Interviewer: The target is a bacterial MaoC-like domain-containing protein: MDIKEKTINDIKLGDFVEFTKTITETDVYLFAGITCDYAPHHINEEFAKTTMFGERIVHGFLTASLTSSCTSQIVAPGGLSLGNSFKFLKPVRFGDTITAKAEVTEIIPKKKIVKIRTTCTNQKGELVLDGETVQLMRVR

The starting nanobody, numbered sequentially along its chain, is: EVQLVESGGGLVQAGGSLRLSCVASGIDSRRFRLAWYRQPPGNERDWVATIINDIIQYADSVKGRFTVSRDNAKNTLYLQMNSLEPEDTATYYCWDLNSKIWGQGTLVTVSS

Backbone model:
Amino acid sequence: MDIKEKTINDIKLGDFVEFTKTITETDVYLFAGITCDYAPHHINEEFAKTTMFGERIVHGFLTASLTSSCTSQIVAPGGLSLGNSFKFLKPVRFGDTITAKAEVTEIIPKKKIVKIRTTCTNQKGELVLDGETVQLMRVR
Amino acid sequence: EVQLVESGGGLVQAGGSLRLSCVASGIDSRRFRLAWYRQPPGNERDWVATIINDIIQYADSVKGRFTVSRDNAKNTLYLQMNSLEPEDTATYYCWDLNSKIWGQGTLVTVSS
């Protein structure tokens, strides 16, 4: 099967992708293992109970990483990430159901640039992450 | 436009059951994202349950007693409430996570 790369002409303003999953303890522990981020408020429940959060919380970067799946469906293959920025607005807890969304907000054809807003919301409809990625698209 | 109409509220004895309905119009069936909230008298609205397509999540206080279901043909969300307690007394609202539109609410009163 030949893989066809996407170009700037394959992308339209307002194109979006969403993805929903419930974040499990397994997800968090796998992420901790991959990243070596073993901060005790992510993995040690007895410690986490003493924090302002009152329980273990999900790594902010785990939550952010869910938007990468959405962005890839818009721009891959062919898109190259030039940058990502995001803010962590609310903690994400084990068992939260997160909807990650990527939406094309700007297209600059001459520069082959696509700007995509990336967000995560929880099961209560609260915005937990808001960000942007800038993607360089191939010509051919 | 999105419209949500709740029904099925009423007076029920503790230990009893009640089924609420939320008829939704103007929603995108491919992105079915609705929630139940409740507002006890004199208090803020509390989250009860959410359905996002096939994923259902409940607040701890109602797990095992309340069940969410839907009828896609009728665009209707249901809340089956069993083993009701006086603390469940509230106005129950349906909420669309996409449009942020609230329904009008339906009052549930659980007497001891």

Designer: Every structure and binding outcome here is a computed prediction, with nothing measured experimentally.

Interviewer: What do the binder substitutions R33H in CDR1 and I55T in CDR2 do?

Designer: The mutant is expected to be a stronger binder and becomes the working design. R33's salt bridge to target E18 gives way to a faint histidine contact. I55 rests against target T20, whereas threonine only grazes T20, T22 and T97. These lighter contacts don't explain the gain.

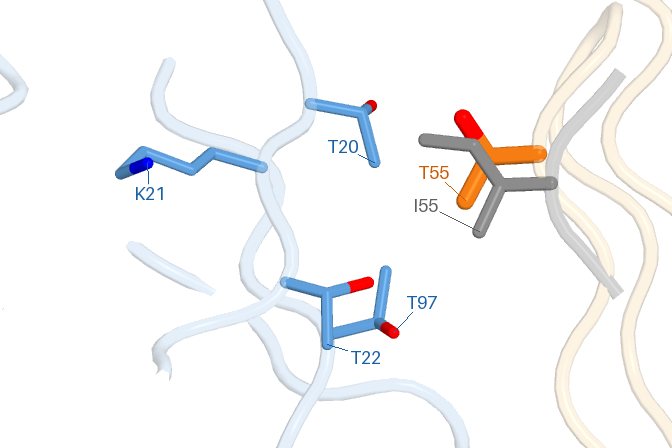
I55T is shown near target T20, T22 and T97, with the old side chain gray, the new one orange and target residues blue. Here and below, any dashes link polar atoms that lie close in one sampled model; the text follows the consensus of the predictions, so the two can differ.

Interviewer: What about I52H with Q57K, both in CDR2?

Designer: That pair is computed to be highly unfavorable. Binder I52 sits on target T20, while Q57 hydrogen-bonds to the target's G95 and T97 backbone and T97 side chain, and leans on Q123. The mutant has no reliable placement, perhaps because lysine cannot both donate and accept hydrogen bonds as glutamine does, though histidine may contribute.

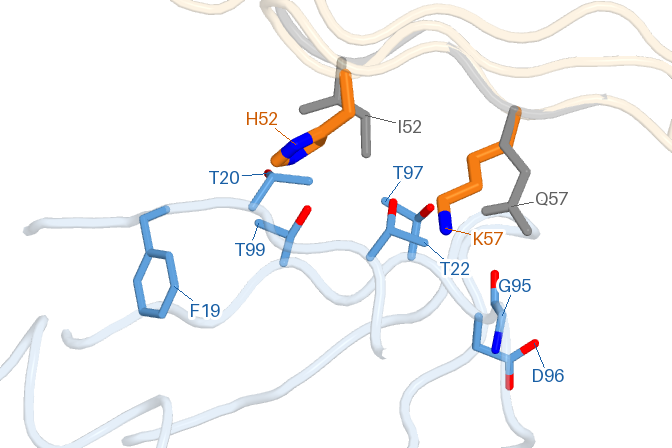
Q57K and I52H are laid onto the earlier pose near target T20, G95 and T97.

Interviewer: And R31Q in CDR1 with L97T in CDR3?

Designer: This is expected to be a much weaker binder. Glutamine keeps R31's packing against target F16 and replaces a close like-charge approach to K101 with a hydrogen bond, but loses the E18 salt bridge. Threonine, like leucine, meets target G125. Binder R30 even gains contact with F16, and H33 a hydrogen bond to E18. Losing the salt bridge or leucine's nonpolar bulk may outweigh all that.

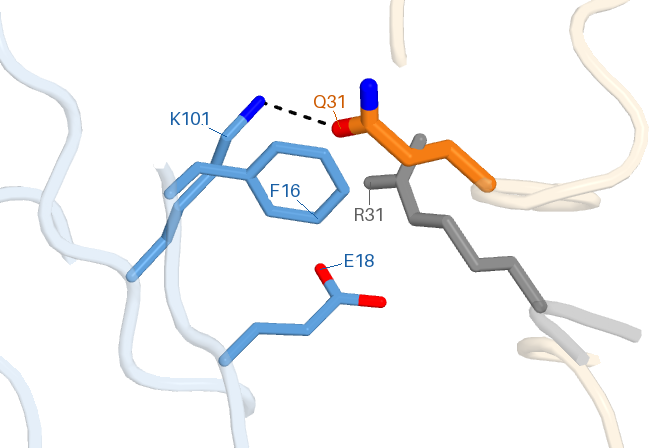
R31Q appears beside target F16, E18 and K101.

Interviewer: How does T55P with L97F fare?

Designer: It is computed to be very unfavorable. Binder T55 only skims the target and L97 lies against target G125, but the mutant cannot be placed confidently. Proline might distort CDR2, or the phenyl ring might crowd G125.

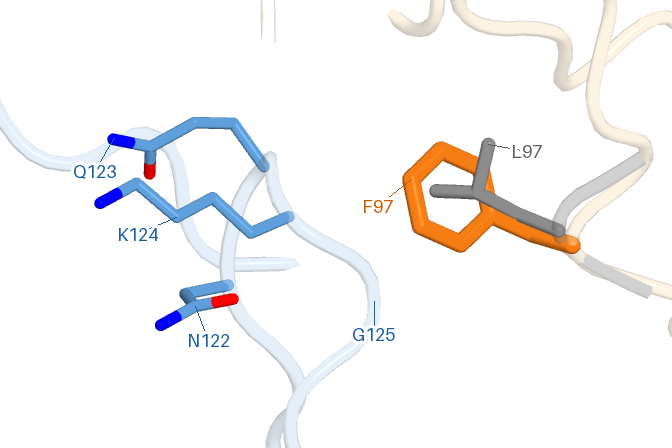
L97F is overlaid on the earlier pose near target Q123, K124 and G125.

Interviewer: Suppose L97F comes with R31K instead?

Designer: A far weaker binder is expected. No dependable pose shows whether the contacts with target F16, E18 and G125 survive. Lysine keeps the charge but lacks arginine's flat, forked tip. L97F is a recurring suspect, although it never appears alone.

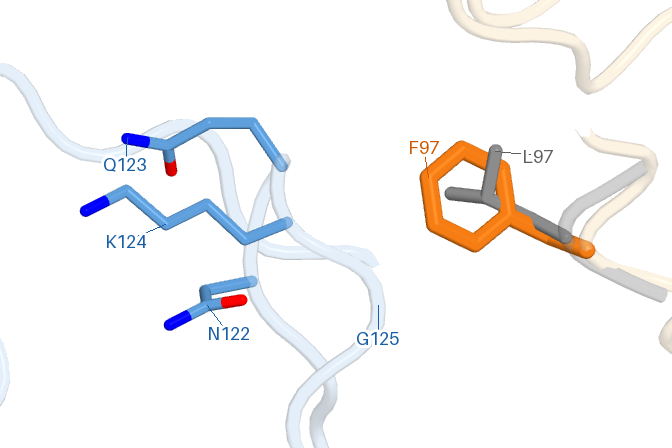
L97F from this mutant is set on the earlier pose beside target N122 through G125.

Interviewer: What happens with T50N in CDR2 and K100E in CDR3?

Designer: Together they are computed to be strongly unfavorable. Binder T50 nestles against target Q123 and hydrogen-bonds to its backbone, while K100 just brushes G125. The mutant's placement is uncertain. Asparagine's longer reach may misplace that bond, and the charge reversal could also matter.

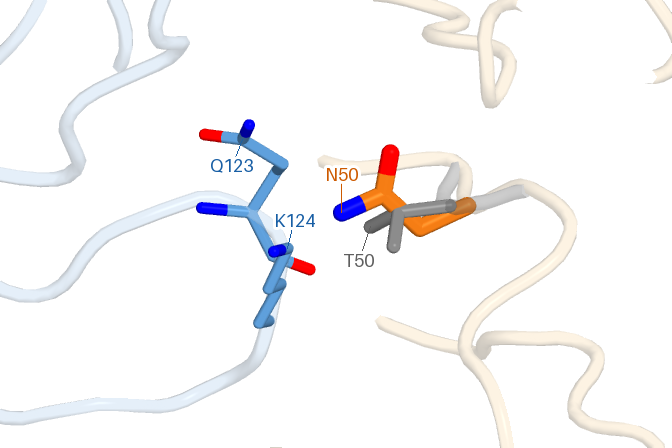
T50N is superimposed on the earlier pose by target Q123 and K124.

Interviewer: And T50V with T55I?

Designer: The mutant is expected to be a much weaker binder, with no trustworthy pose. Isoleucine at 55 already rests on target T20 in the starting design, so suspicion leans toward valine. It has threonine's shape but no hydroxyl to offer the backbone of target Q123.

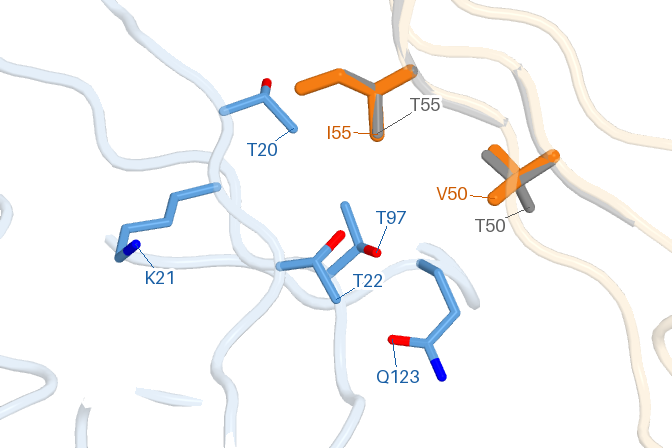
T50V and T55I are laid onto the earlier pose near target T20, T22, T97 and Q123.

Interviewer: What do Q57E and L97P give?

Designer: These substitutions are computed to be very unfavorable, and the new contacts are unresolved. Charged glutamate cannot donate hydrogen bonds as Q57 can around target G95 and T97. Proline, meanwhile, could bend CDR3 away from target G125.

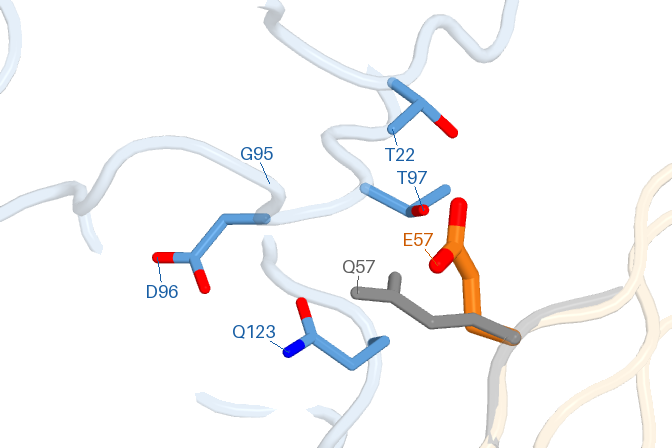
Q57E is overlaid on the earlier pose beside target G95, D96 and T97.

Interviewer: How about I52Y with Q57I?

Designer: That is expected to be a far weaker binder, and it finds no convincing position on the target. Isoleucine's side chain cannot replace Q57's hydrogen bonds, and tyrosine may be too large where I52 meets target T20.

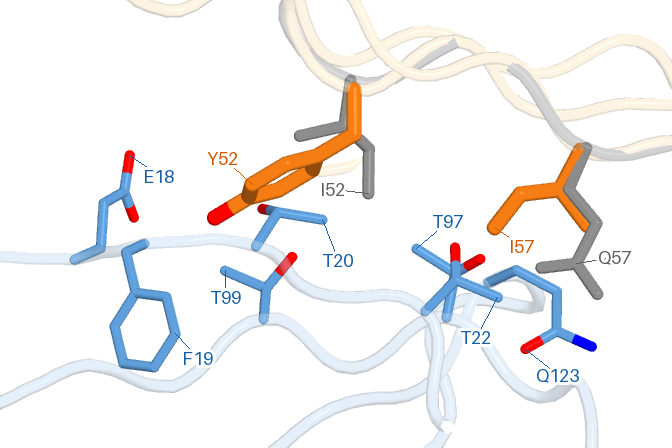
Q57I and I52Y are set on the earlier pose near target T20, T97 and Q123.

Interviewer: And I52V with Q57L?

Designer: This pair is also computed to be highly unfavorable, without a reliable pose. Valine shortens the side chain facing target T20, and leucine removes the amide that bonds to G95 and T97. Since larger and smaller residues at 52 fare alike, losing Q57 is a plausible common cause, though 52 may simply need isoleucine.

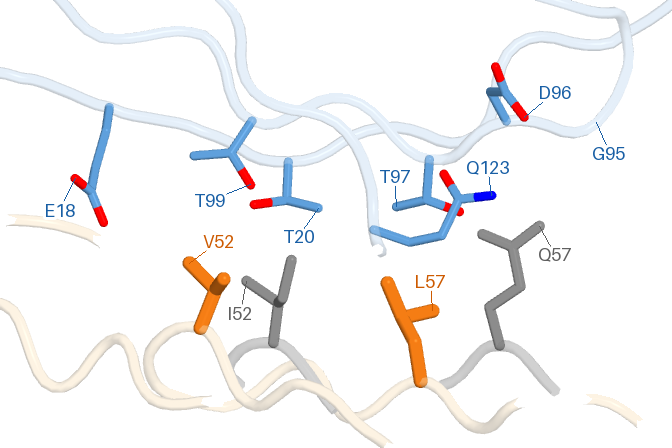
Q57L and I52V appear with target T20, G95, T97 and Q123.

Interviewer: What does K100H do alone?

Designer: It is expected to make a much weaker binder. Lysine only grazes target G125, and histidine has no consistent target contact. So small a contact change doesn't explain so large a loss.

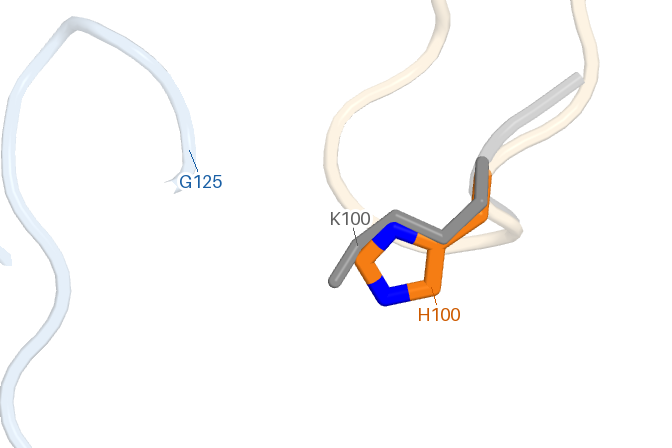
K100H is shown near target G125.

Interviewer: And R31F alone?

Designer: The substitution is computed to be strongly unfavorable. An aromatic ring could in principle suit target F16 and remove the repulsion from K101, yet the mutant has no settled pose. Phenylalanine cannot form the salt bridge to target E18, which suggests that arginine supplies more than packing.

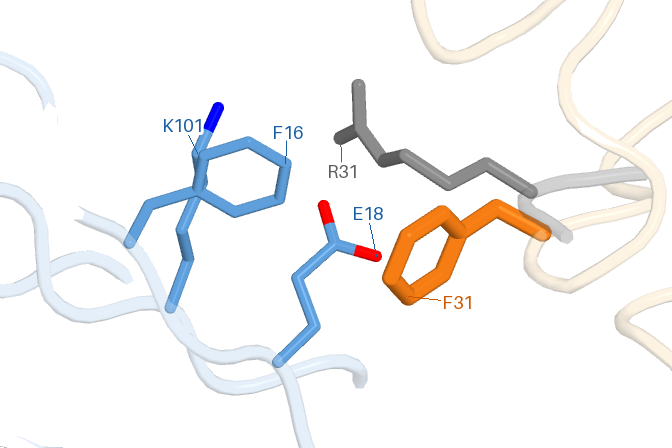
R31F appears with target F16, E18 and K101.

Interviewer: What about T50S with W95F in CDR3?

Designer: A stronger binder is expected, so both join R33H and I55T in the working design. Serine keeps the packing and backbone hydrogen bond at target Q123, consistent with a need for a small hydroxyl-bearing residue. W95 lies against target G125, whereas the smaller phenylalanine just reaches K124. The contacts reveal no clear source of the gain, and neither substitution can take sole credit.

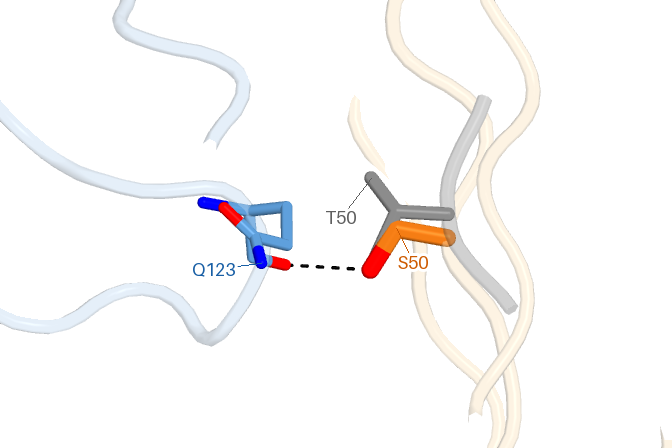
T50S is shown beside target Q123.

Interviewer: How does L97I fare?

Designer: It is computed to be favorable and is carried forward. In the working design with S50 and F95, L97 only brushes target Q123, K124 and G125, while isoleucine packs against G125. Glycine has no side chain, so branching nearer the binder's backbone may fit that shallow surface better.

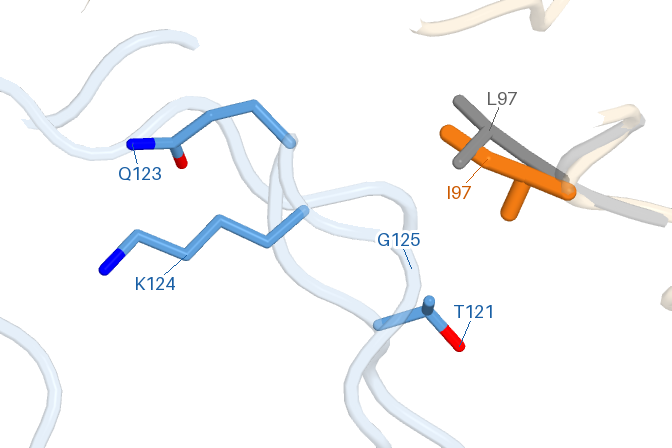
L97I appears near target T121, Q123, K124 and G125.

Interviewer: And Q57K with I97L?

Designer: This mutant is expected to be a far weaker binder, and it cannot be placed with confidence. Restoring leucine gives up isoleucine's fit at target G125, but merely recreates the previous working design. Q57K is the only difference from that design, so the lost pose points to lysine, probably through disrupted hydrogen bonds to target G95 and T97.

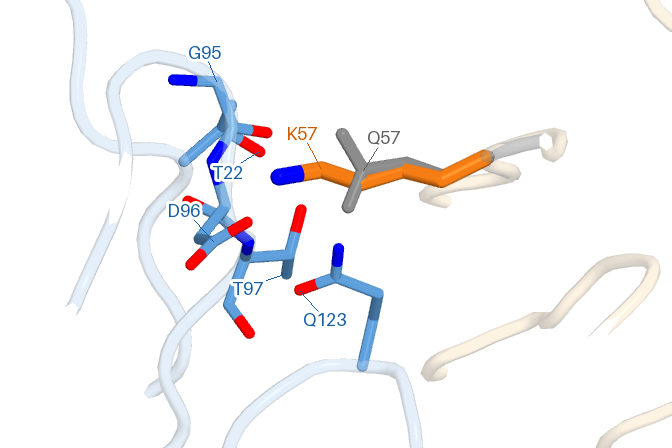
Q57K is laid onto the earlier pose near target G95, T97 and Q123.

Interviewer: Which design comes out best overall?

Designer: The one carrying R33H, T50S, I55T, W95F and L97I. It has a confidently predicted interface and is expected to be a much stronger binder than the start: EVQLVESGGGLVQAGGSLRLSCVASGIDSRRFHLAWYRQPPGNERDWVASIINDTIQYADSVKGRFTVSRDNAKNTLYLQMNSLEPEDTATYYCFDINSKIWGQGTLVTVSS

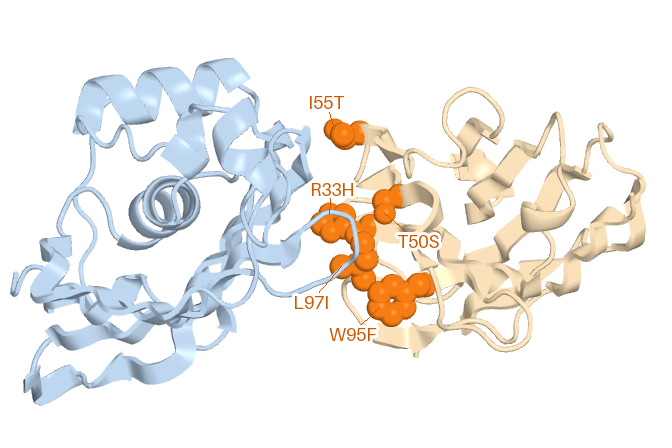
The whole final complex shows the target in pale blue and the binder in pale orange, with side chains that differ from the start as orange spheres.

Interviewer: So what does this target want from a binder?

Designer: The predictions favor hydrogen bonds to its exposed backbone, supported by compact packing. Binder Q57 offers a neutral amide to target G95 and T97, and a small hydroxyl residue at 50 engages Q123. In the binder's framework, Y37 bonds to the backbone of target K124 and W47 covers Q123 and K124, though neither is varied here.

They also favor arginine at binder position 31, against target F16 and E18, and isoleucine at both 52, against target T20 and T97, and 97, against target G125. Light contacts appear sufficient at binder positions 33, 55 and 95.

The predictions argue against replacing binder Q57 or R31, and for keeping K100 despite its faint contact. Removing the hydroxyl at 50, adding rings at 52 or 97, and putting proline at 55 or 97 also look unfavorable, although that evidence comes only from paired substitutions.